The binder covers a largely helical, acid-rich surface of bacterial 6,7-dimethyl-8-ribityllumazine synthase, an enzyme of riboflavin biosynthesis. Among the acidic residues lie a few basic and hydrophobic side chains and a glycine-rich loop.

Target sequence: MSSADKNLSSYSGEIPNLSSRVFGIVVAEWNEEITEPLYEGAVEVLLKHGIPKANIIRTNVPGTFELSLGAQWLAMKKGVDAVICLGCVIQGETRHFDFICNAVSIGITEVNLKFNKPVIFGVLTTDNKEQAFDRAGGKHGNKGDEAAITALKMLAQTI

Starting design, a 64-residue minibinder: MSVLEKLREINKKMPNLTKEEAEEAKKIFMEFFKEADEGKYSLEEFTEGRKIYREFIEVYKKFI

Structure prediction before any mutation:
Amino acid sequence: MSSADKNLSSYSGEIPNLSSRVFGIVVAEWNEEITEPLYEGAVEVLLKHGIPKANIIRTNVPGTFELSLGAQWLAMKKGVDAVICLGCVIQGETRHFDFICNAVSIGITEVNLKFNKPVIFGVLTTDNKEQAFDRAGGKHGNKGDEAAITALKMLAQTI
Amino acid sequence: MSVLEKLREINKKMPNLTKEEAEEAKKIFMEFFKEADEGKYSLEEFTEGRKIYREFIEVYKKFI
């Protein structure tokens, strides 16, 4: 029996029953026509995996830059098992895009490590709004769905 | 007419929306998402609205 077989068996796509787990979701209000579909995607994934709506706690923040502090507010709650951060940054002519993307990536990583909880980066960083729509329920799927799956998989880890 | 019933009507017209109809439909979808977050829809209804949204967004992109 190869190690690959054991790894595939461990990753068969089965997510154990996590129905008692509580998820925080931080949603950036900026670009709401993108971030609201991301949120709906994350919620649908959680509901379909048996997470009751009452176990999904939403917090809004003004923009993607504020996601890290919003995530910290939820992660510091002892009853919250994982946090999903949802935002959208669309590239402009200045280097402001790069700075925001870097800041939010670092900030979310720091919250993960500070609270020892999954805090998932569900932030779209695209060249234009069409690309964002493509990944917020369009032809390339929904980043919110992917973020919720990631949160579930992180909680399913046996450590 | 309920928000979900309005979405069902939009679905019947797709892909043949004018730009004005697509902008109005976007507003209705945003209202649907807000109502869904407030817990007003069954999982089946929520999934239905999101399925309509997936088809709608491919039409809407042509106007942006």
């Amino acid at each position: 029996m190869s190690s690959a077989d054991k790894n595939l068996s461990s990753y068969s796509g089965e997510i154990p029953n996590l129905s008692s787990r509580v998820f925080g979701i931080v949603v950036a209000e900026w670009n709401e026509e993108i971030t609201e579909p991301l949120y709906e995607g994350a919620v649908e994934v959680l509901l379909k995996h048996g997470i009751p709506k009452a176990n999904i706690i939403r917090t809004n923040v003004p923009g993607t830059f504020e996601l890290s502090l919003g995530a910290q507010w939820l992660a510091m709650k002892k009853g919250v098992d994982a946090v999903i951060c949802l935002g959208c940054v669309i590239q402009g002519e200045t280097r402001h895009f790069d700075f925001i993307c870097n800041a939010v990536s670092i900030g979310i990583t720091e919250v993960n490590l500070k609270f020892n909880k999954p805090v998932i980066f569900g932030v779209l960083t695209t060249d234009n709004k069409e690309q964002a729509f493509d990944r917020a329920g369009g032809k390339h799927g929904n980043k919110g769905d992917e973020a919720a799956i990631t949160a579930l998989k992180m909680l399913a880890q046996t450590i | 007419m309920s928000v979900l019933e309005k979405l069902r009507e939009i679905n019947k017209k797709m892909p043949n929306l004018t730009k004005e109809e697509a902008e109005e439909a976007k507003k209705i979808f945003m209202e649907f998402f807000k109502e869904a977050d407030e817990g007003k829809y069954s999982l089946e209804e929520f999934t239905e609205g999101r399925k309509i949204y997936r088809e709608f967004i491919e039409v809407y992109k042509k106007f942006i």

All structures and binding effects here are model predictions, so experiments might show something different.

Initially, binder helix 2 places K26, M30 and F33 along target residues E32 to E40, while its D37 meets target Y39, K53 and R58. On binder helix 3, L43 and F46 touch target L47, R50 pairs with target E44 and D145, and I57, Y60 and K61 gather around target F133. Each mutant is made from, and compared with, the best design so far, and every substitution is in the binder.

With L43→E and I57→F, the binder's predicted hold on the target loosens greatly. Binder L43 originally rests against target L47 and K48, and I57 against target F133, but the mutant cannot be placed reliably. A charge on a nonpolar contact or a bulky ring beside target F133 could be responsible.

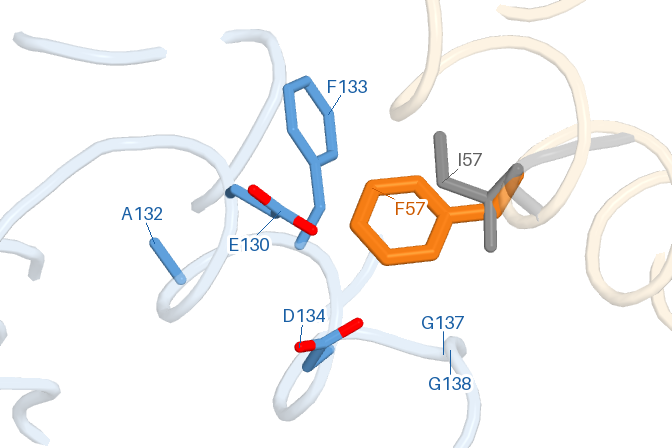
I57→F overlaid on the earlier pose near target F133 and G137, with the old side chain gray, the new one orange and target residues blue. Here and below, any dashes link polar atoms that lie close in one sampled model; the text goes by what most predictions agree on, which may be fewer bonds.

Where M30→R and K61→D are made, computed affinity falls sharply, and no dependable binding mode emerges. Binder M30 had lain across target E32, E33 and E36, and K61 had formed a salt bridge with target D134. Aspartate may be repelled by target E130 and D134, although neither substitution is tested alone.

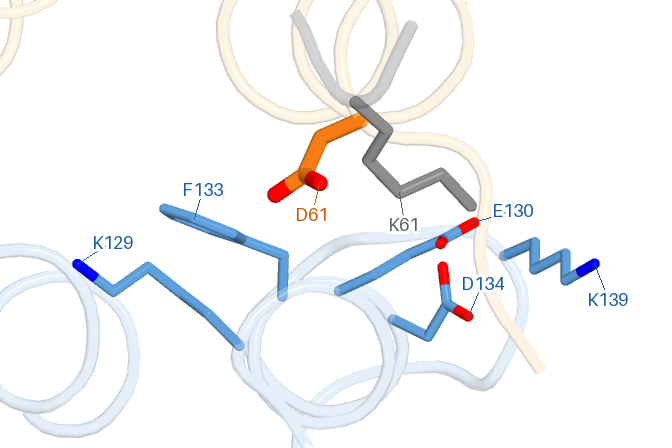
K61→D overlaid on the earlier pose near target E130, F133 and D134.

K26→M with F32→Y is predicted to make a better binder. Binder position 26 trades a salt bridge with target E33 for packing against target E33 and F133. Binder Y32 grazes target E40, where phenylalanine had no lasting contact, and binder F33 gains target E36. Broader packing plausibly helps, and both substitutions are carried forward.

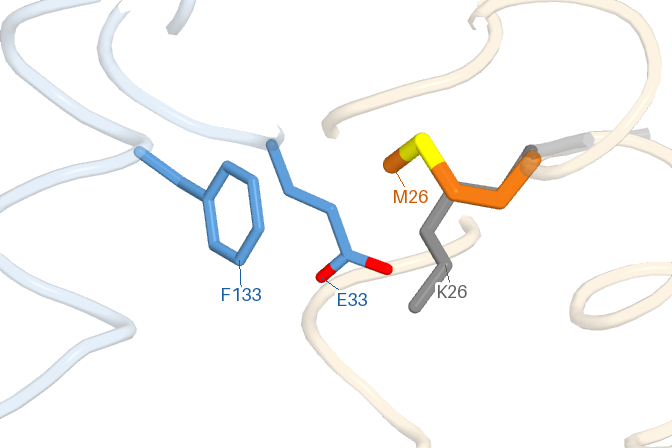
K26→M beside target E33 and F133.

T47→N with R50→L is likely to be highly detrimental to binding. Binder T47 only brushes target E44, whereas R50 lies along target E40 and forms salt bridges with target E44 and D145. The mutant has no credible pose, probably because leucine leaves this acidic cluster without a positive partner.

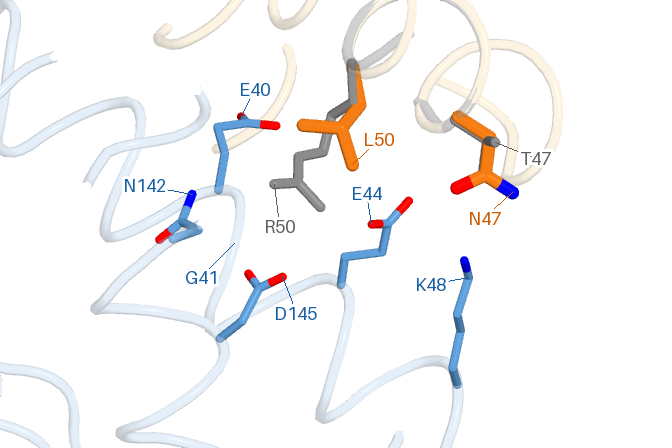
T47→N and R50→L overlaid on the earlier pose near target E40, E44 and D145.

With E58→Y and Y60→K, the modelled grip on the target weakens greatly. Binder Y58 leans on target K139 in place of glutamate's hydrogen bond to that backbone. Binder K60 still touches target F133 and adds a salt bridge with target E33, but binder M26 loses target F133. The new ion pair apparently cannot offset the lost hydrogen bond or aromatic ring.

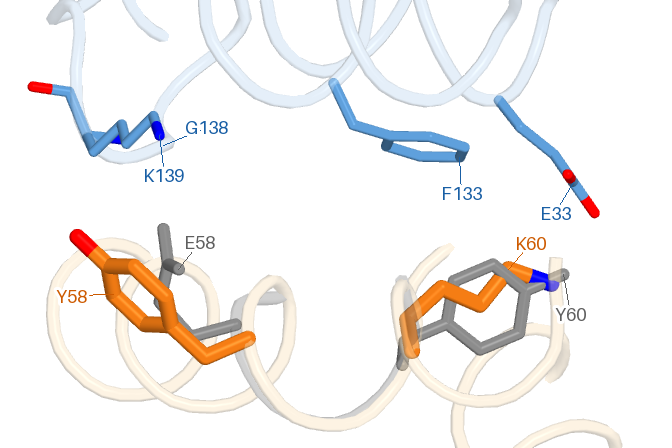
E58→Y and Y60→K with target E33, F133 and K139.

Where M26→I and E58→K are made, predicted affinity drops steeply. Neither new side chain keeps a regular contact, so packing on target E33 and F133 goes, as does the hydrogen bond to target K139. Branched isoleucine may lack methionine's reach, and new contacts from binder Y53 and R54 do not appear to compensate.

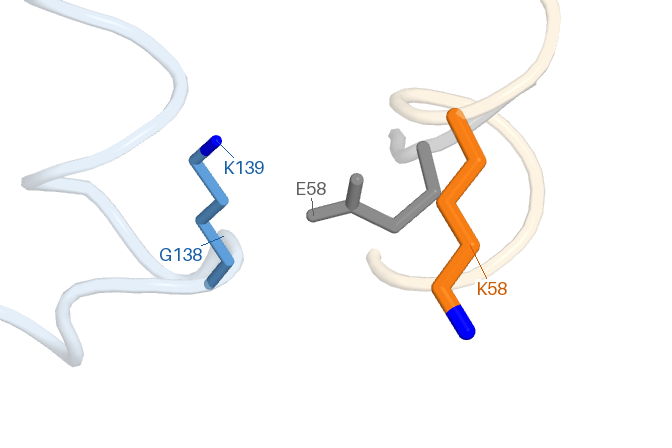
E58→K near target G138 and K139.

R50→K with R54→L is predicted to leave a much poorer binder, with no well-defined position on the target. Binder R50 had bridged target E44 and D145, while R54 had skimmed target G137. Lysine keeps its site positive, so the cause may be its shorter reach, the charge lost at position 54, or both.

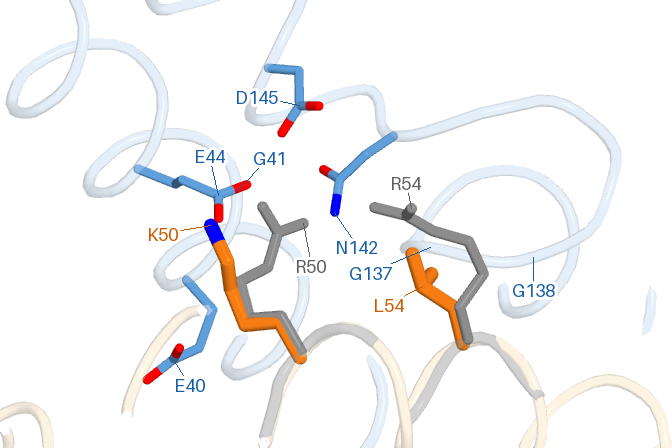
R50→K and R54→L overlaid on the earlier pose near target E44, G137 and D145.

Y32→M with E58→H is likely to be very damaging to binding. The binder loses its light touch on target E40 and its hydrogen bond to the backbone of target K139, and neither replacement finds a steady partner. Removing the glutamate should ease repulsion from target D134, but any such benefit seems outweighed.

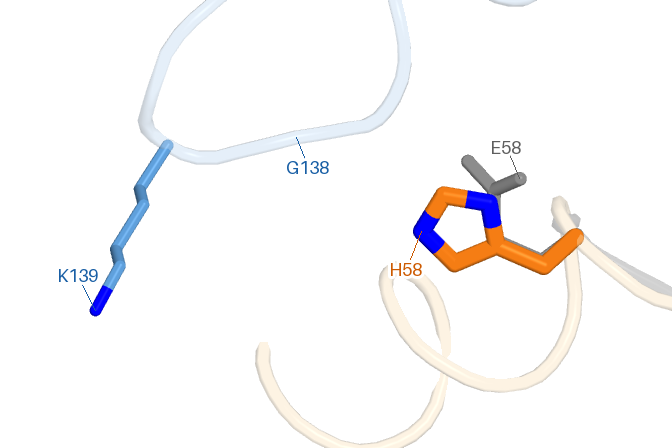
E58→H near target G138 and K139.

With D37→Q and R50→Q, the computed hold slackens severely, and the mutant's placement becomes uncertain. Binder D37 had formed salt bridges with target K53 and R58, and binder R50 with target E44 and D145. Glutamine can hydrogen-bond but is neutral, which suggests that charge matters at one or both sites.

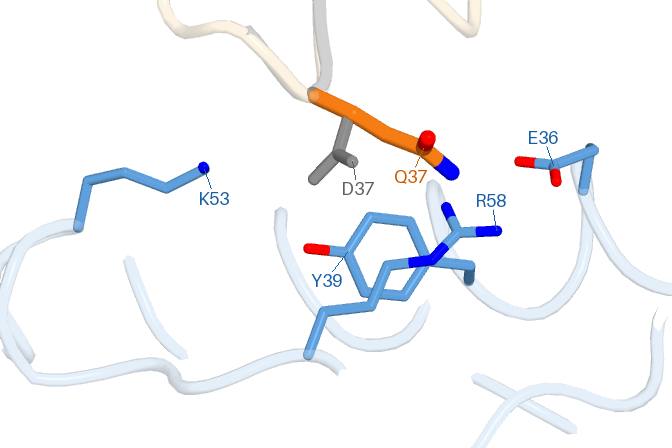
D37→Q overlaid on the earlier pose near target Y39, K53 and R58.

Where D37→K and F46→Y are made, modelled affinity falls a long way. Binder K37 pairs with target E36, but gives up the hydrogen bond to target Y39 and the old salt bridges, and sits near the like charge of target R58. Binder Y46 keeps target E40 and V43 but loses target E44. The charge reversal is a plausible cause, though tyrosine may contribute.

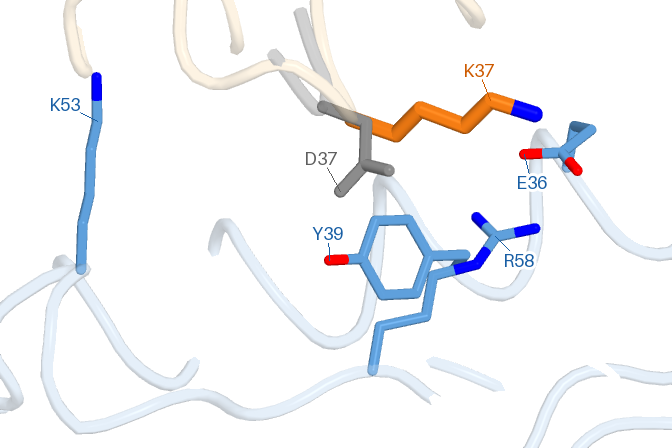
D37→K among target E36, Y39, K53 and R58.

I57→V with E58→K is expected to give a far weaker binder. The smaller V57 still meets target F133, while K58 again forfeits the hydrogen bond to target K139. That loss may combine with thinner hydrophobic cover on the ring of target F133.

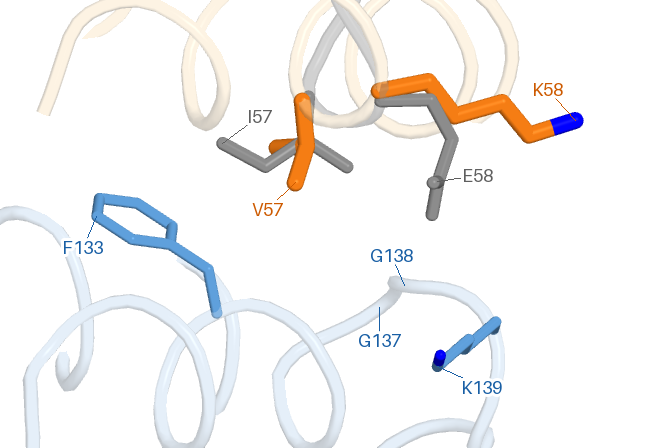
I57→V and E58→K with target F133, G138 and K139.

E58→K with I64→V is likely detrimental to binding, though less severely. Binder K58 again has no stable partner, and the terminal valine keeps target F133 but loses isoleucine's contact with target K129. Every mutant replacing binder E58 has fared worse, which points to a preference for glutamate, although each carries a second substitution.

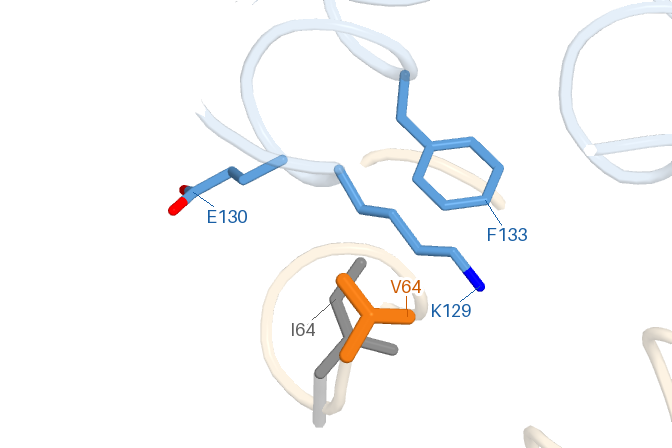
I64→V near target K129, E130 and F133.

With E20→K and M30→L, the predicted hold loosens. Binder position 20 makes no persistent contact in either form. Binder L30 keeps target E32 and E36 but misses target E33, so the longer, flexible methionine may fit better, though an indirect effect of K20 remains possible.

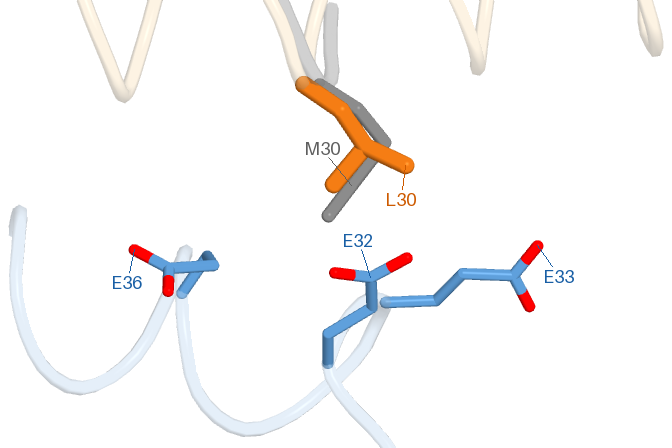
M30→L against target E32, E33 and E36.

Where A36→V and R54→K are made, computed affinity climbs. Binder A36 had scarcely reached target E40 and K53, whereas valine settles against target Y39, E40 and V43. Binder K54 stays positive and rests on target G138. Better packing at either site may outweigh the loss of binder D37's salt bridges and binder E58's hydrogen bond, which therefore seem dispensable here. Both substitutions are carried forward.

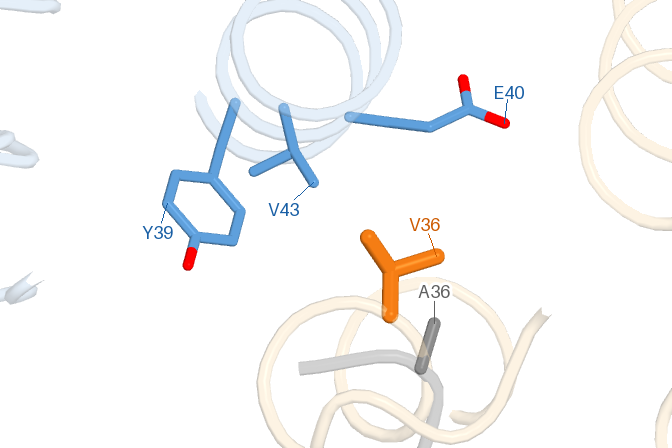
A36→V beside target Y39, E40 and V43.

Against the best design so far, R50→K with I64→R is predicted to leave binding about unchanged. Binder K50 keeps the salt bridges to target E44 and D145, though not the one to target E40. Binder R64 leaves target F133, while binder K61 gains a salt bridge with target E130. Lysine thus appears tolerable at position 50, which casts suspicion on R54→L in the earlier pairing. Neither substitution is kept.

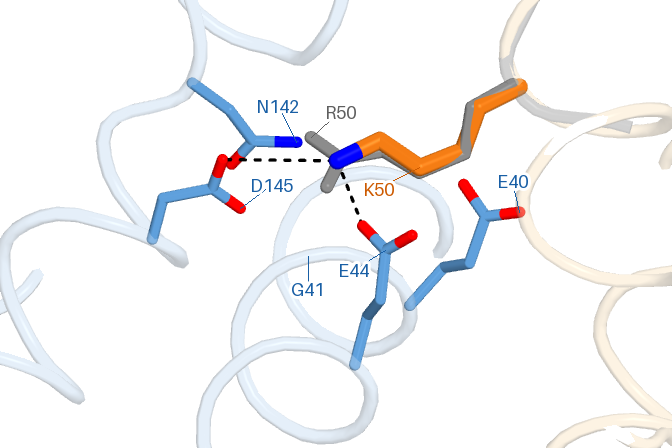
R50→K with target E40, E44 and D145.

R50→E alone is likely to be severely detrimental to binding. Arginine had paired with target E40, E44 and D145, and the mutant yields no trustworthy complex. Repulsion from placing another carboxylate in that cluster is the natural inference.

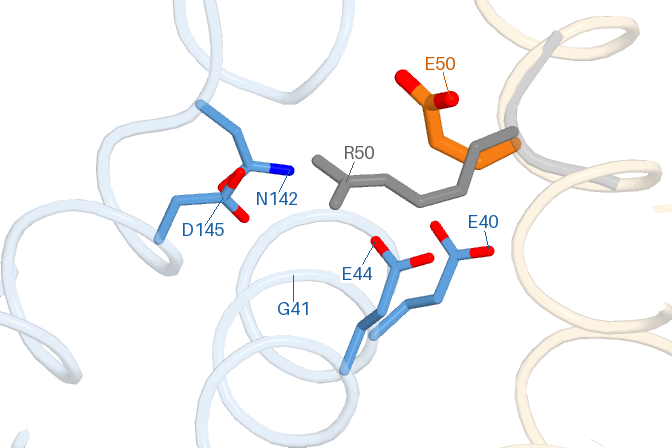
R50→E overlaid on the earlier pose near target E40, E44 and D145.

With F46→I, the modelled hold on the target tightens. Isoleucine keeps target E40 and E44 but gives up target V43 and L47, and target E40 loses its packing with binder V36 and its salt bridge with binder R50. Meanwhile, binder L43 comes to rest on target E44, and binder T47 hydrogen-bonds to it. The smaller side chain may let helix 3 seat more comfortably, and it is carried forward.

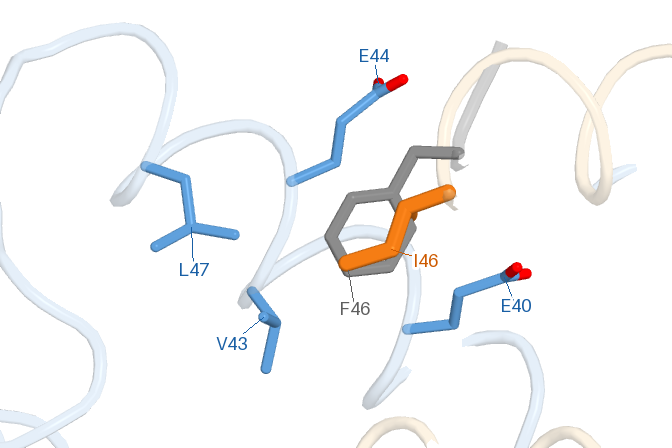
F46→I near target E40, V43, E44 and L47.

Where L43→D is made, predicted affinity declines. Leucine had covered target E44, L47 and K48, whereas aspartate holds none of them, and binder Y32 also loses target E40. A short, charged side chain seems poorly suited to a patch formed by leucine and the aliphatic stems of its neighbours.

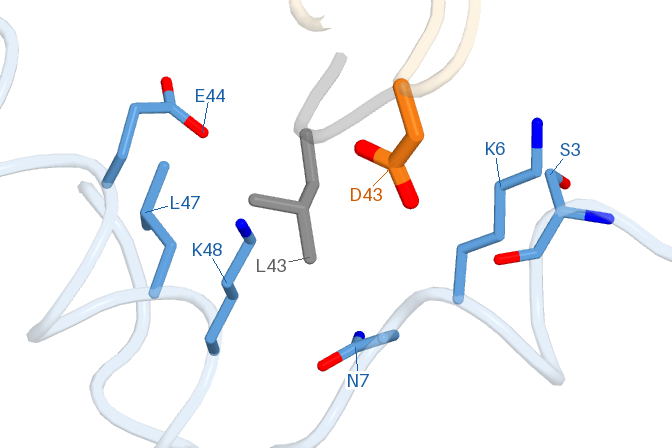
L43→D near target E44, L47 and K48.

K54→E is predicted to leave a far poorer binder, with no reliable bound arrangement. The lysine's faint contacts with target G137 and G138 do not explain so large an effect. Longer-range repulsion from the acidic surface is a possible reason.

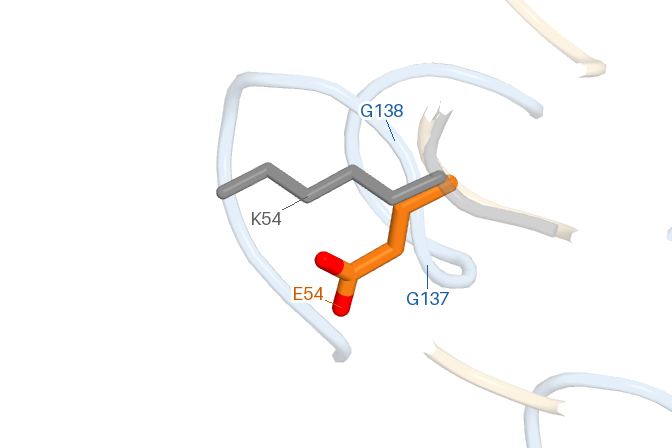
K54→E overlaid on the earlier pose near target G137 and G138.

The best design overall carries K26→M, F32→Y, A36→V, F46→I and R54→K. It is predicted to bind far better than the starting design, and its interface is modelled with confidence.

Final sequence: MSVLEKLREINKKMPNLTKEEAEEAMKIFMEYFKEVDEGKYSLEEITEGRKIYKEFIEVYKKFI

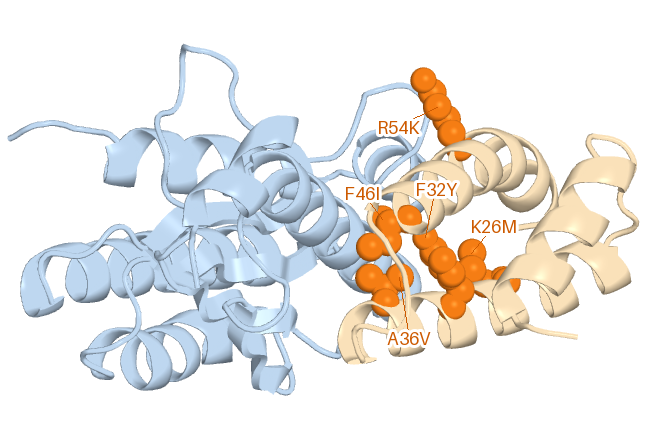
The whole final complex, with the target pale blue, the binder pale orange and side chains that differ from the start as orange spheres.

The predictions favor a binder that brings positive charge to this acidic surface. Binder position 50 suits arginine, or apparently lysine, facing target E44 and D145, and position 54 suits a basic residue despite little direct contact. On evidence from paired substitutions only, they also favor binder K61 beside target D134, and acids at two sites: binder D37 by target Y39, K53 and R58, and binder E58 by target K139.

Around these charges, the predictions favor nonpolar side chains of suitable size: methionines at binder positions 26 and 30 over target E33, leucine at 43 against target L47 and K48, and isoleucine over phenylalanine at 46. Binder F33 and Y53 cover target P37, while binder I57, Y60 and I64 surround target F133. Binder Y32, which ends up hydrogen-bonded to target E40, and binder V36 each arrive in a favorable pair, so their separate worth is unknown. The clearest things to avoid are acidic residues at binder positions 43, 50 and 54. Less certainly, the predictions also disfavor neutral residues at 50 or 54, reversed charges at 37 or 61, and replacement of the glutamate at 58.